# A minibinder against a DUF2203 domain protein from a Woesearchaeota archaeon

The surface covered by the binder consisted mainly of two helical stretches and the loop following the first. It mixed leucines and other nonpolar side chains with amides, a histidine and charges of both signs. It belonged to a DUF2203 domain-containing protein from a Candidatus Woesearchaeota archaeon.

Target sequence: MRDFIEAEEAKSYFTIDKAETLLPKIEKIVRRLRQLSNALDLLEGVEIEVEEENYAHLRHVTKLNREFHKFSYEFYRKLDELESMGCLLKDLELGLVDFYYKFENRDIFLCWKLGEKSIRHWHEIYAGFESRNPIINLARK

Starting binder, 66 residues: SEEELQEAEFQEALAGVIDAYMDWMETGELTDDEWDAIEGLERVYPVIGRALRKTVERFAAERAAQ

Structure prediction before any mutation:
Amino acid sequence: MRDFIEAEEAKSYFTIDKAETLLPKIEKIVRRLRQLSNALDLLEGVEIEVEEENYAHLRHVTKLNREFHKFSYEFYRKLDELESMGCLLKDLELGLVDFYYKFENRDIFLCWKLGEKSIRHWHEIYAGFESRNPIINLARK
Amino acid sequence: SEEELQEAEFQEALAGVIDAYMDWMETGELTDDEWDAIEGLERVYPVIGRALRKTVERFAAERAAQ
């Protein structure tokens, strides 16, 4: 129990170069997570209307539930993969990923949005995407 | 076995529908081939295929209304 609490508080810090080296893999994972989320939304939205709940109806529902669980399993595997790299997925729809970065003995987030070619922004831990700043402000320090 | 072949045919047809839907979410348009995939599942497994087609149609209508 204590080890899980300690691991949850453990942070993996990035340099900008390390984060940029990982971006191709991160982007692939995030794009796949978005695809899987869409598949899960579709399967969850399916309604099979029957007048009687019989064995045939049960088979239809069971087939759909099996497929839902297969996509759900892959989704959580991919999410675990991203988290094991030290990346924090902040918003799946926008494809927002934060990276812990140590600056002058304090923590900030490097901030990346799906489609951006490099790490160009940061924000305070308590702030978010809308408040992010250009990284050049860090380099002048 | 025949059951294994029918299950494989269902799995292939369903995969086609899911792929078409994922592509639609990225592109905003369903191609004729993608509509054919959706209708193909309905031929292979009418109950599930019809329900899935109705769901895709509902989601498309909801997206267009936004």

The binder met this surface with its first and third helices and a loop. In each round, a script made one mutation in the incumbent, the best design so far, and the two were compared. All structures and binding outcomes here came from computation, and none was measured.

## Round 1: Leu52 to Phe

Leu52, in the binder's third helix, rested against target Leu42 and Val46. With phenylalanine there, predicted affinity fell sharply, and the starting design remained the incumbent. The ring reached additional target residues, Leu43 and Leu64, but binder Tyr45 lost its hold on target His60 and Lys63. The extra bulk may have disturbed the fit farther along the interface.

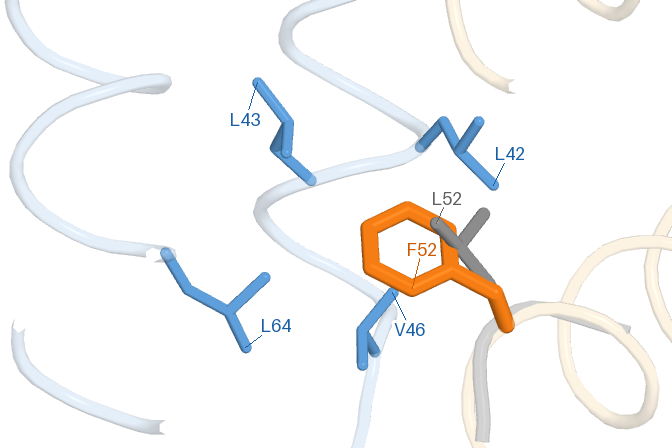
Leu52 to Phe beside target Leu42, Leu43, Val46 and Leu64, with the old side chain gray, the new one orange and target residues blue. The close-ups each come from a single predicted structure, whose polar contacts are dashed; only those that persist from model to model count as bonds in the text.

## Round 2: Val47 to His

Val47, early in the binder's third helix, touched target His60. Histidine was predicted to be severely damaging and was discarded. The variant could not be placed reliably on the target, so its contacts were unknown. A larger, polar ring may have fitted poorly where a compact nonpolar group had sat.

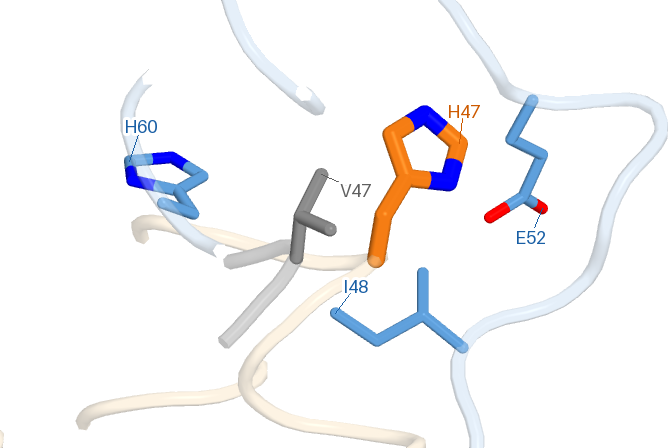
Val47 to His, with target Ile48, Glu52 and His60.

## Round 3: Thr55 to Arg

Thr55, also in the third helix, lay against target Leu42, Gly45 and Val46. Arginine was predicted to be tolerated, with no clear gain, so the incumbent stood. It kept those neighbors and hydrogen-bonded to the backbone of target Asp41 and Leu42, while binder Phe59 lost contact with target Leu42. The gains and losses may have canceled.

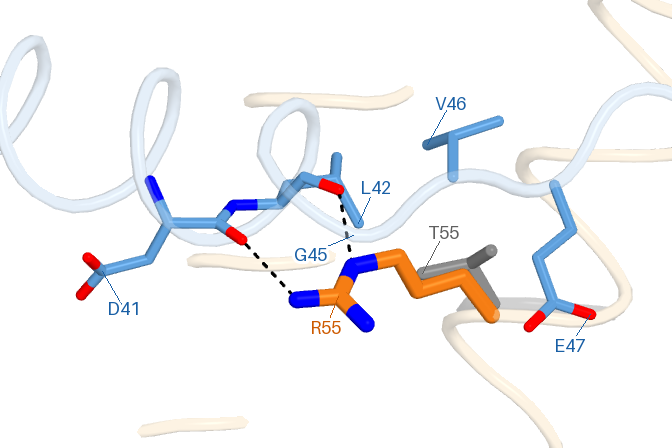
Thr55 to Arg, with target Asp41, Leu42, Gly45, Val46 and Glu47.

## Round 4: Glu26 to Gln

Glu26, in the binder's first helix, had no lasting contact with the target. Predicted affinity rose with glutamine, and this variant became the incumbent. Gln26 had no lasting partner either, so the contacts did not explain the gain. Removing a negative charge might have altered longer-range electrostatics or the helix itself.

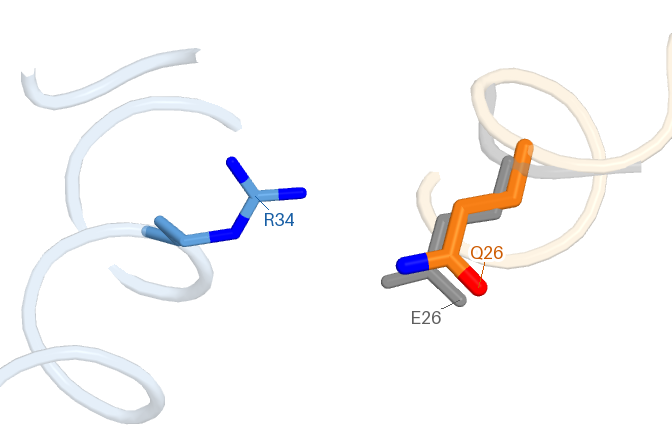
Glu26 to Gln near target Arg34, with the old binder laid onto the new pose.

## Round 5: Leu52 to Phe, with Gln26 present

Binder Leu52 still touched target Leu42 and Val46 when phenylalanine was tried in the new incumbent. Predicted affinity decreased steeply, and leucine stayed. As before, the ring added target Leu43 and Leu64 while binder Tyr45 parted from target His60. The repetition strengthened the inference that this nonpolar site suited leucine's shape better.

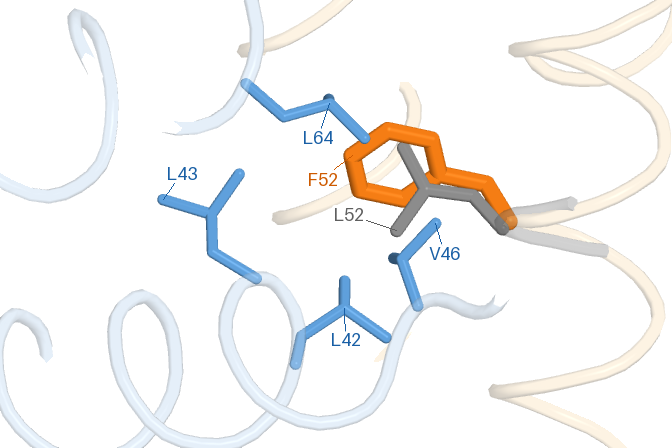
Leu52 to Phe in the Gln26 design, with target Leu42, Leu43, Val46 and Leu64.

## Round 6: Phe10 to Leu

Phe10, in the binder's first helix, lay against target Lys63 and Glu67. Leucine was expected to hurt binding badly and was dropped. It touched only Lys63, and binder Glu7 lost its salt bridge to that lysine. Charged side chains have nonpolar stems, and a flat ring probably covered these better than a branched chain could.

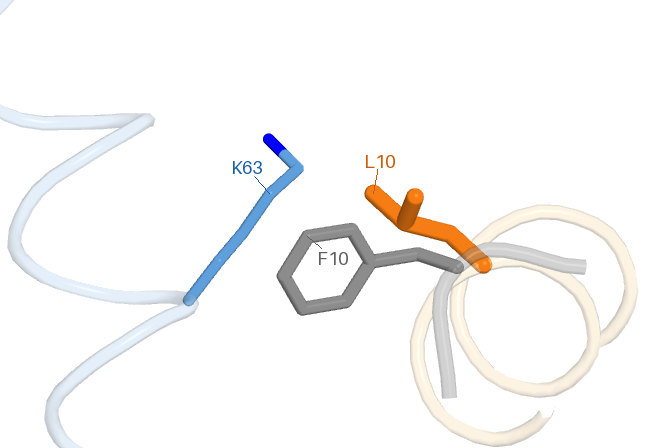
Phe10 to Leu near target Lys63, with the old binder laid onto the new pose.

## Round 7: Lys54 to Tyr

In the incumbent, Lys54 of the binder's third helix formed a salt bridge with Glu49 in the target's loop. Tyrosine brought a large fall in predicted affinity and was not kept. It found no stable partner, and the hydrogen bond from binder Tyr45 to target His60 also disappeared. Losing the positive charge beside an acidic loop was a likely contributor.

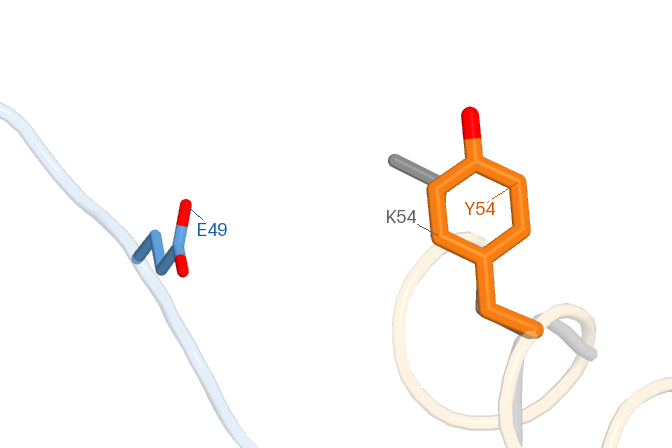
Lys54 to Tyr, with target Glu49.

## Round 8: Met22 to Asn

Met22, in the binder's first helix, leaned on target Gln35 and Asn38. Asparagine was predicted to be advantageous, and the design carrying both Asn22 and Gln26 became the incumbent. The new amide stayed against Gln35 and hydrogen-bonded both to its backbone and to Asn38. This polar patch apparently favored a short side chain able to donate and accept hydrogen bonds.

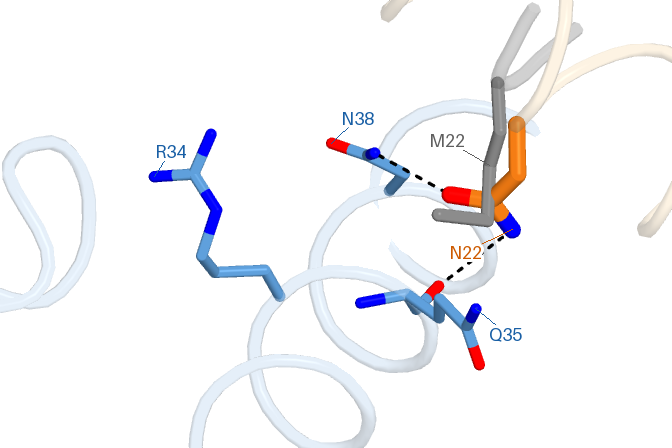
Met22 to Asn, with target Arg34, Gln35 and Asn38.

## Round 9: Ile48 to Asp

The binder's Ile48, in the third helix, contacted target Lys63. With aspartate, predicted affinity decreased greatly, and the incumbent was retained. No dependable model of the complex emerged. Although an acid beside a lysine could in principle form a salt bridge, the cost of burying a charge and removing nonpolar surface probably dominated.

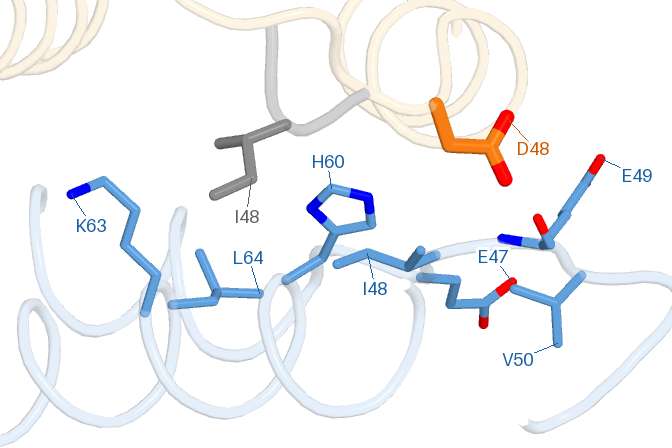
Ile48 to Asp laid onto the earlier design's pose, with target Glu47, Ile48, Glu49, Val50, His60, Lys63 and Leu64.

## Round 10: Ile18 to Asn

Ile18, midway along the binder's first helix, sat against target Ala39. Asparagine was predicted to be highly damaging and was set aside. It made no persistent contact, the binder shifted on the target, and binder Asn22 lost its hydrogen bond to the backbone of target Gln35. Isoleucine's fit over the small alanine may have helped to position the whole helix.

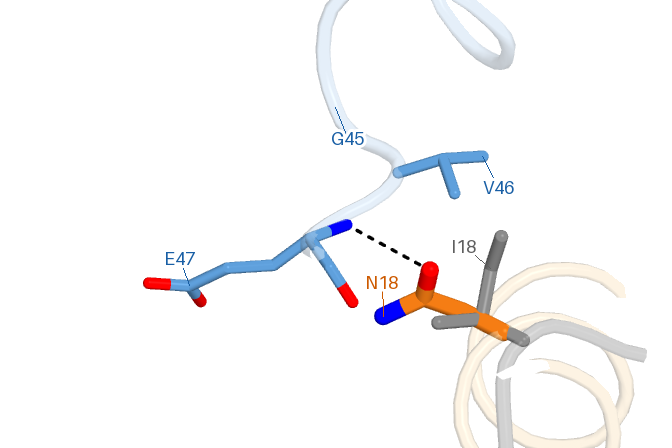
Ile18 to Asn near target Gly45, Val46 and Glu47, with the old binder laid onto the new pose.

## Round 11: Ala51 to Val

Ala51, in the binder's third helix, only grazed the target's loop at Val46, Glu47 and Ile48. Predicted affinity fell far below the incumbent's with valine, so alanine stayed. Valine made fuller contact with target Val46 and Ile48, and binder Arg58 gained a salt bridge to target Glu47. Yet binder Tyr45 came away from target His60 and Lys63, suggesting that the added bulk acted as a wedge.

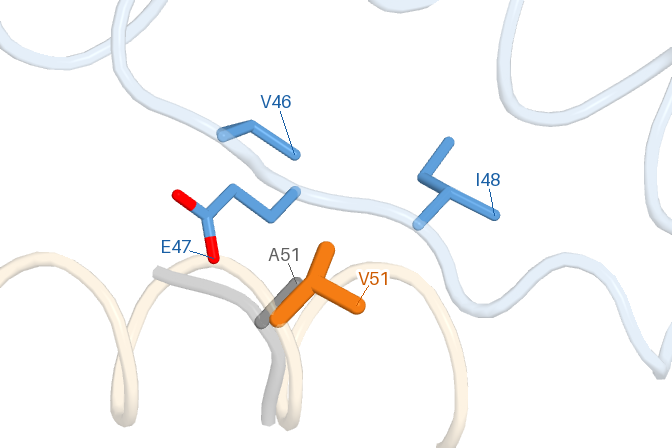
Ala51 to Val, with target Val46, Glu47 and Ile48.

## Round 12: Phe10 to Met

Binder Phe10, still spanning target Lys63 and Glu67, was replaced with methionine. The mutation was expected to hurt considerably and was not carried forward. Methionine settled against no target residue. Together with the leucine result, this suggested that nonpolar character could not substitute for the ring's broad, rigid face.

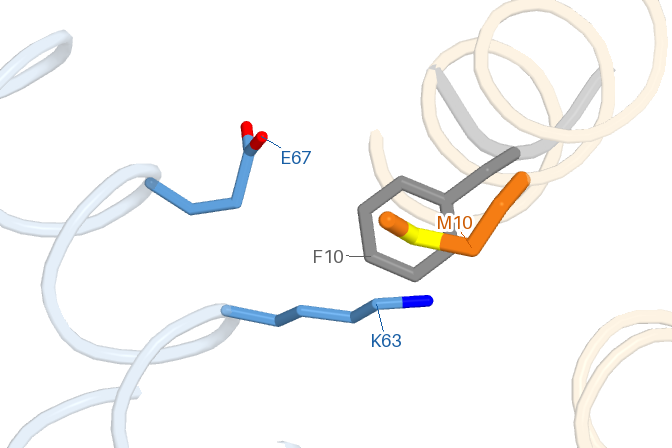
Phe10 to Met, with target Lys63 and Glu67.

## Round 13: Tyr45 to Leu

Tyr45, in the binder's loop, touched target His60 and Lys63 and hydrogen-bonded to the histidine. Predicted affinity decreased with leucine, leaving the incumbent in place. Leucine kept the Lys63 contact but lost His60, probably because it had neither a ring nor a hydroxyl. The penalty was smaller than in other rounds that broke this hydrogen bond, so those likely carried further costs.

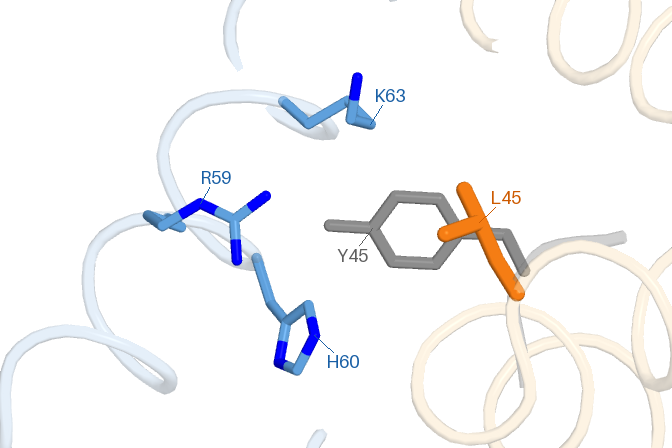
Tyr45 to Leu, with target Arg59, His60 and Lys63.

## Round 14: Glu7 to Asp

Glu7, early in the binder's first helix, formed a salt bridge with target Lys63 but lay close to the like-charged target Glu67. Aspartate left predicted affinity essentially unchanged and was not adopted. The shorter acid paired with target Lys63 and Arg66, while binder Gln11 lost its hydrogen bond to Glu67. Either acid seemed able to serve this basic patch.

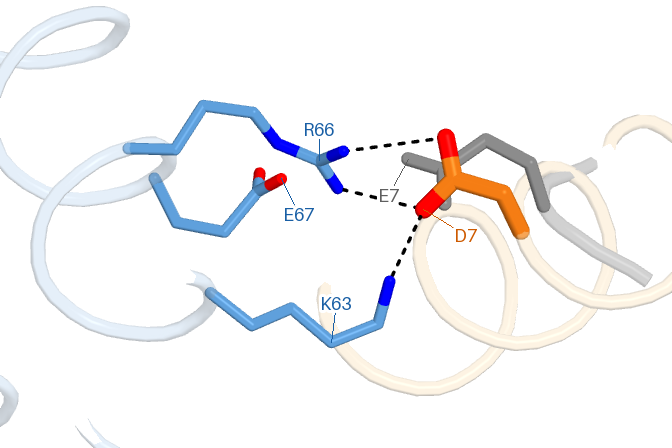
Glu7 to Asp, with target Lys63, Arg66 and Glu67.

## Round 15: Tyr21 to Arg

Tyr21, in the binder's first helix, covered target Asn38 and Leu42. Arginine was predicted to be very damaging, and tyrosine was retained. The variant's position on the target was too uncertain to assign contacts. A flexible, charged side chain was plausibly a poor replacement for a ring shielding the leucine.

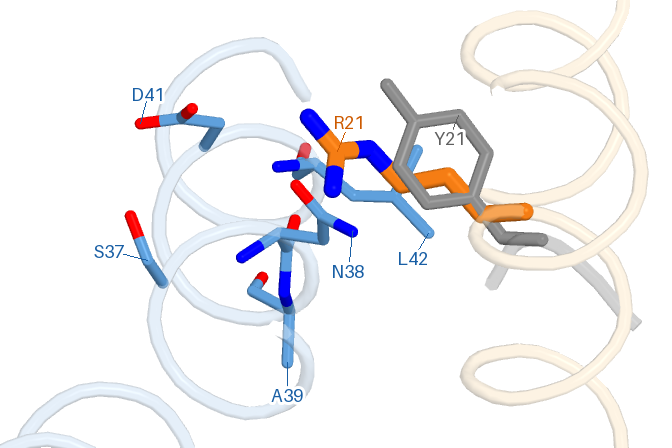
Tyr21 to Arg laid onto the earlier design's pose, with target Ser37, Asn38, Ala39, Asp41 and Leu42.

## Round 16: Thr55 to Val

Binder Thr55, now touching target Leu42 and Gly45, was exchanged for the similarly shaped valine. Predicted affinity fell steeply, and the incumbent held. Valine added target Val46, but binder Tyr45 lost its hydrogen bond to target His60, and binder Val56 left target Leu42. Since the larger arginine had been predicted to be tolerated, polarity near the target's backbone may have mattered more than size.

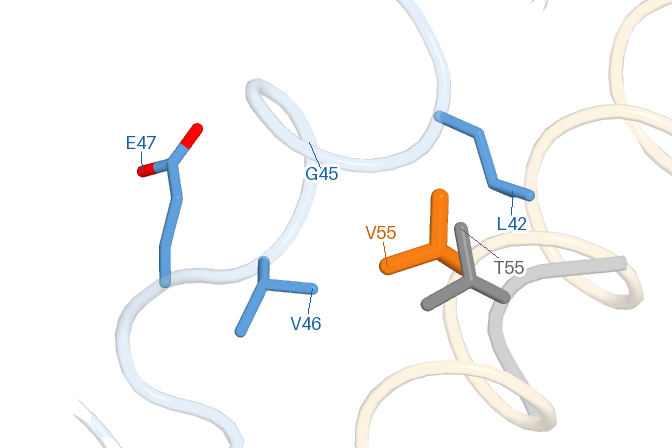
Thr55 to Val, with target Leu42, Gly45, Val46 and Glu47.

## Round 17: Phe10 to Asn

Asparagine replaced binder Phe10, the ring over target Lys63 and Glu67. Predicted affinity decreased, and phenylalanine stayed. Asn10 had no consistent partner, and binder Gln11 and Ile48 lost their contacts with target Glu67 and Lys63, respectively. Loss of the ring again offered a reason, although the contacts did not explain why asparagine fared less badly than leucine or methionine.

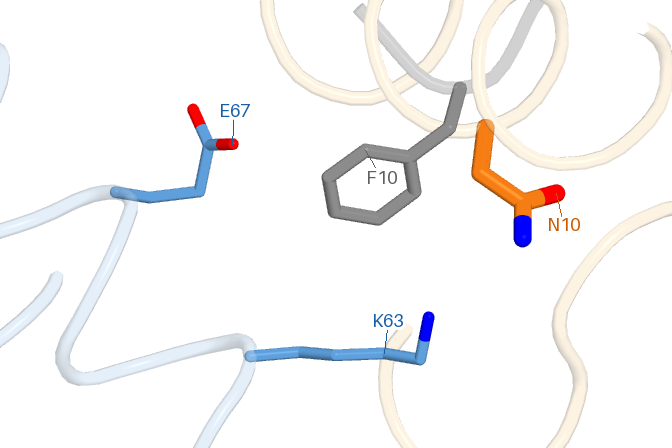
Phe10 to Asn, with target Lys63 and Glu67.

## Round 18: Ile18 to Pro

Binder Ile18, resting on target Ala39, was changed to proline. This was expected to hurt greatly, and the incumbent was unchanged. Proline touched target Gln35, Ala39 and Phe71, but binder Asn22 lost its hydrogen bond to the Gln35 backbone, as it had with asparagine at position 18. Both replacements probably misaligned the helix, and proline, lacking a backbone NH, may also have distorted it.

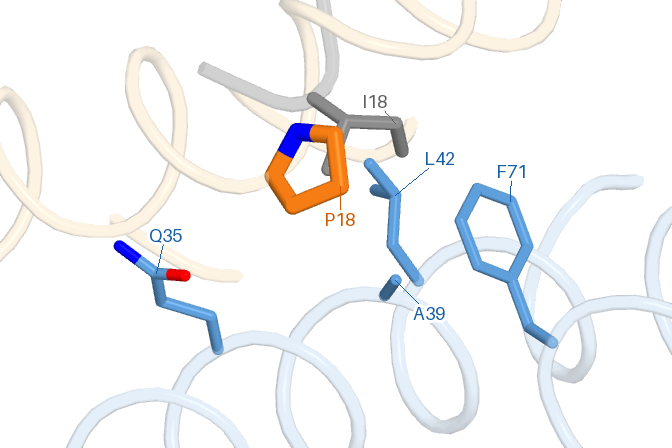
Ile18 to Pro, with target Gln35, Ala39, Leu42 and Phe71.

## Round 19: Gln11 to Leu

Gln11, in the binder's first helix, hydrogen-bonded to target Glu67 and Lys70. Leucine was predicted to be tolerated but did not displace the incumbent. It merely brushed target Arg66, Glu67 and Lys70, and binder Phe10 lost contact with Glu67. The hydrogen bonds may have added little because water could compete for the same groups.

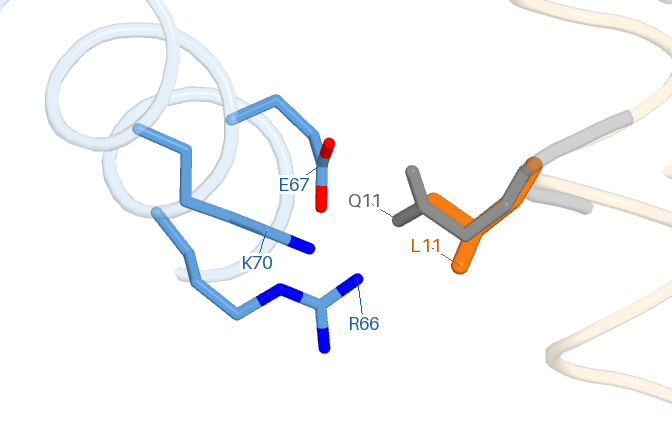
Gln11 to Leu, with target Arg66, Glu67 and Lys70.

## The final design

The best design carried Glu26 to Gln and Met22 to Asn. Its predicted affinity was far higher than that of the starting binder, and its interface was modelled with confidence.

Final sequence: SEEELQEAEFQEALAGVIDAYNDWMQTGELTDDEWDAIEGLERVYPVIGRALRKTVERFAAERAAQ

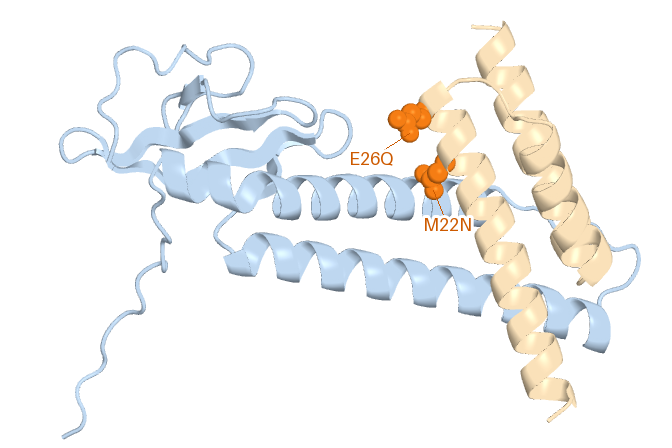
The final complex, with the target pale blue, the binder pale orange and side chains that differ from the start as orange spheres.

## What the predictions favored on this target

Along the binder's first helix, the predictions favored an aromatic ring at position 10 over target Lys63 and Glu67, isoleucine at 18 against target Ala39, and tyrosine at 21 over target Asn38 and Leu42. Asparagine at 22 suited the polar patch at target Gln35 and Asn38, and glutamine was preferred to glutamate at 26 for reasons that remained unclear. Position 7 accepted either acid, and position 11 accepted glutamine or leucine.

In the binder's loop and third helix, they favored Tyr45 hydrogen-bonded to target His60, nonpolar Val47 and Ile48, a small Ala51, and Leu52 against target Leu42 and Val46. Position 54 appeared to want a positive charge for target Glu49, and position 55 a side chain with a polar group.

The predictions argued against giving up the rings at binder positions 10, 21 and 45, putting polar groups at 18, 47 or 48, placing proline at 18, and adding bulk at 51 or 52. Extra local contacts repeatedly came with losses elsewhere, so the designs favored were those that kept both helices and the loop seated together.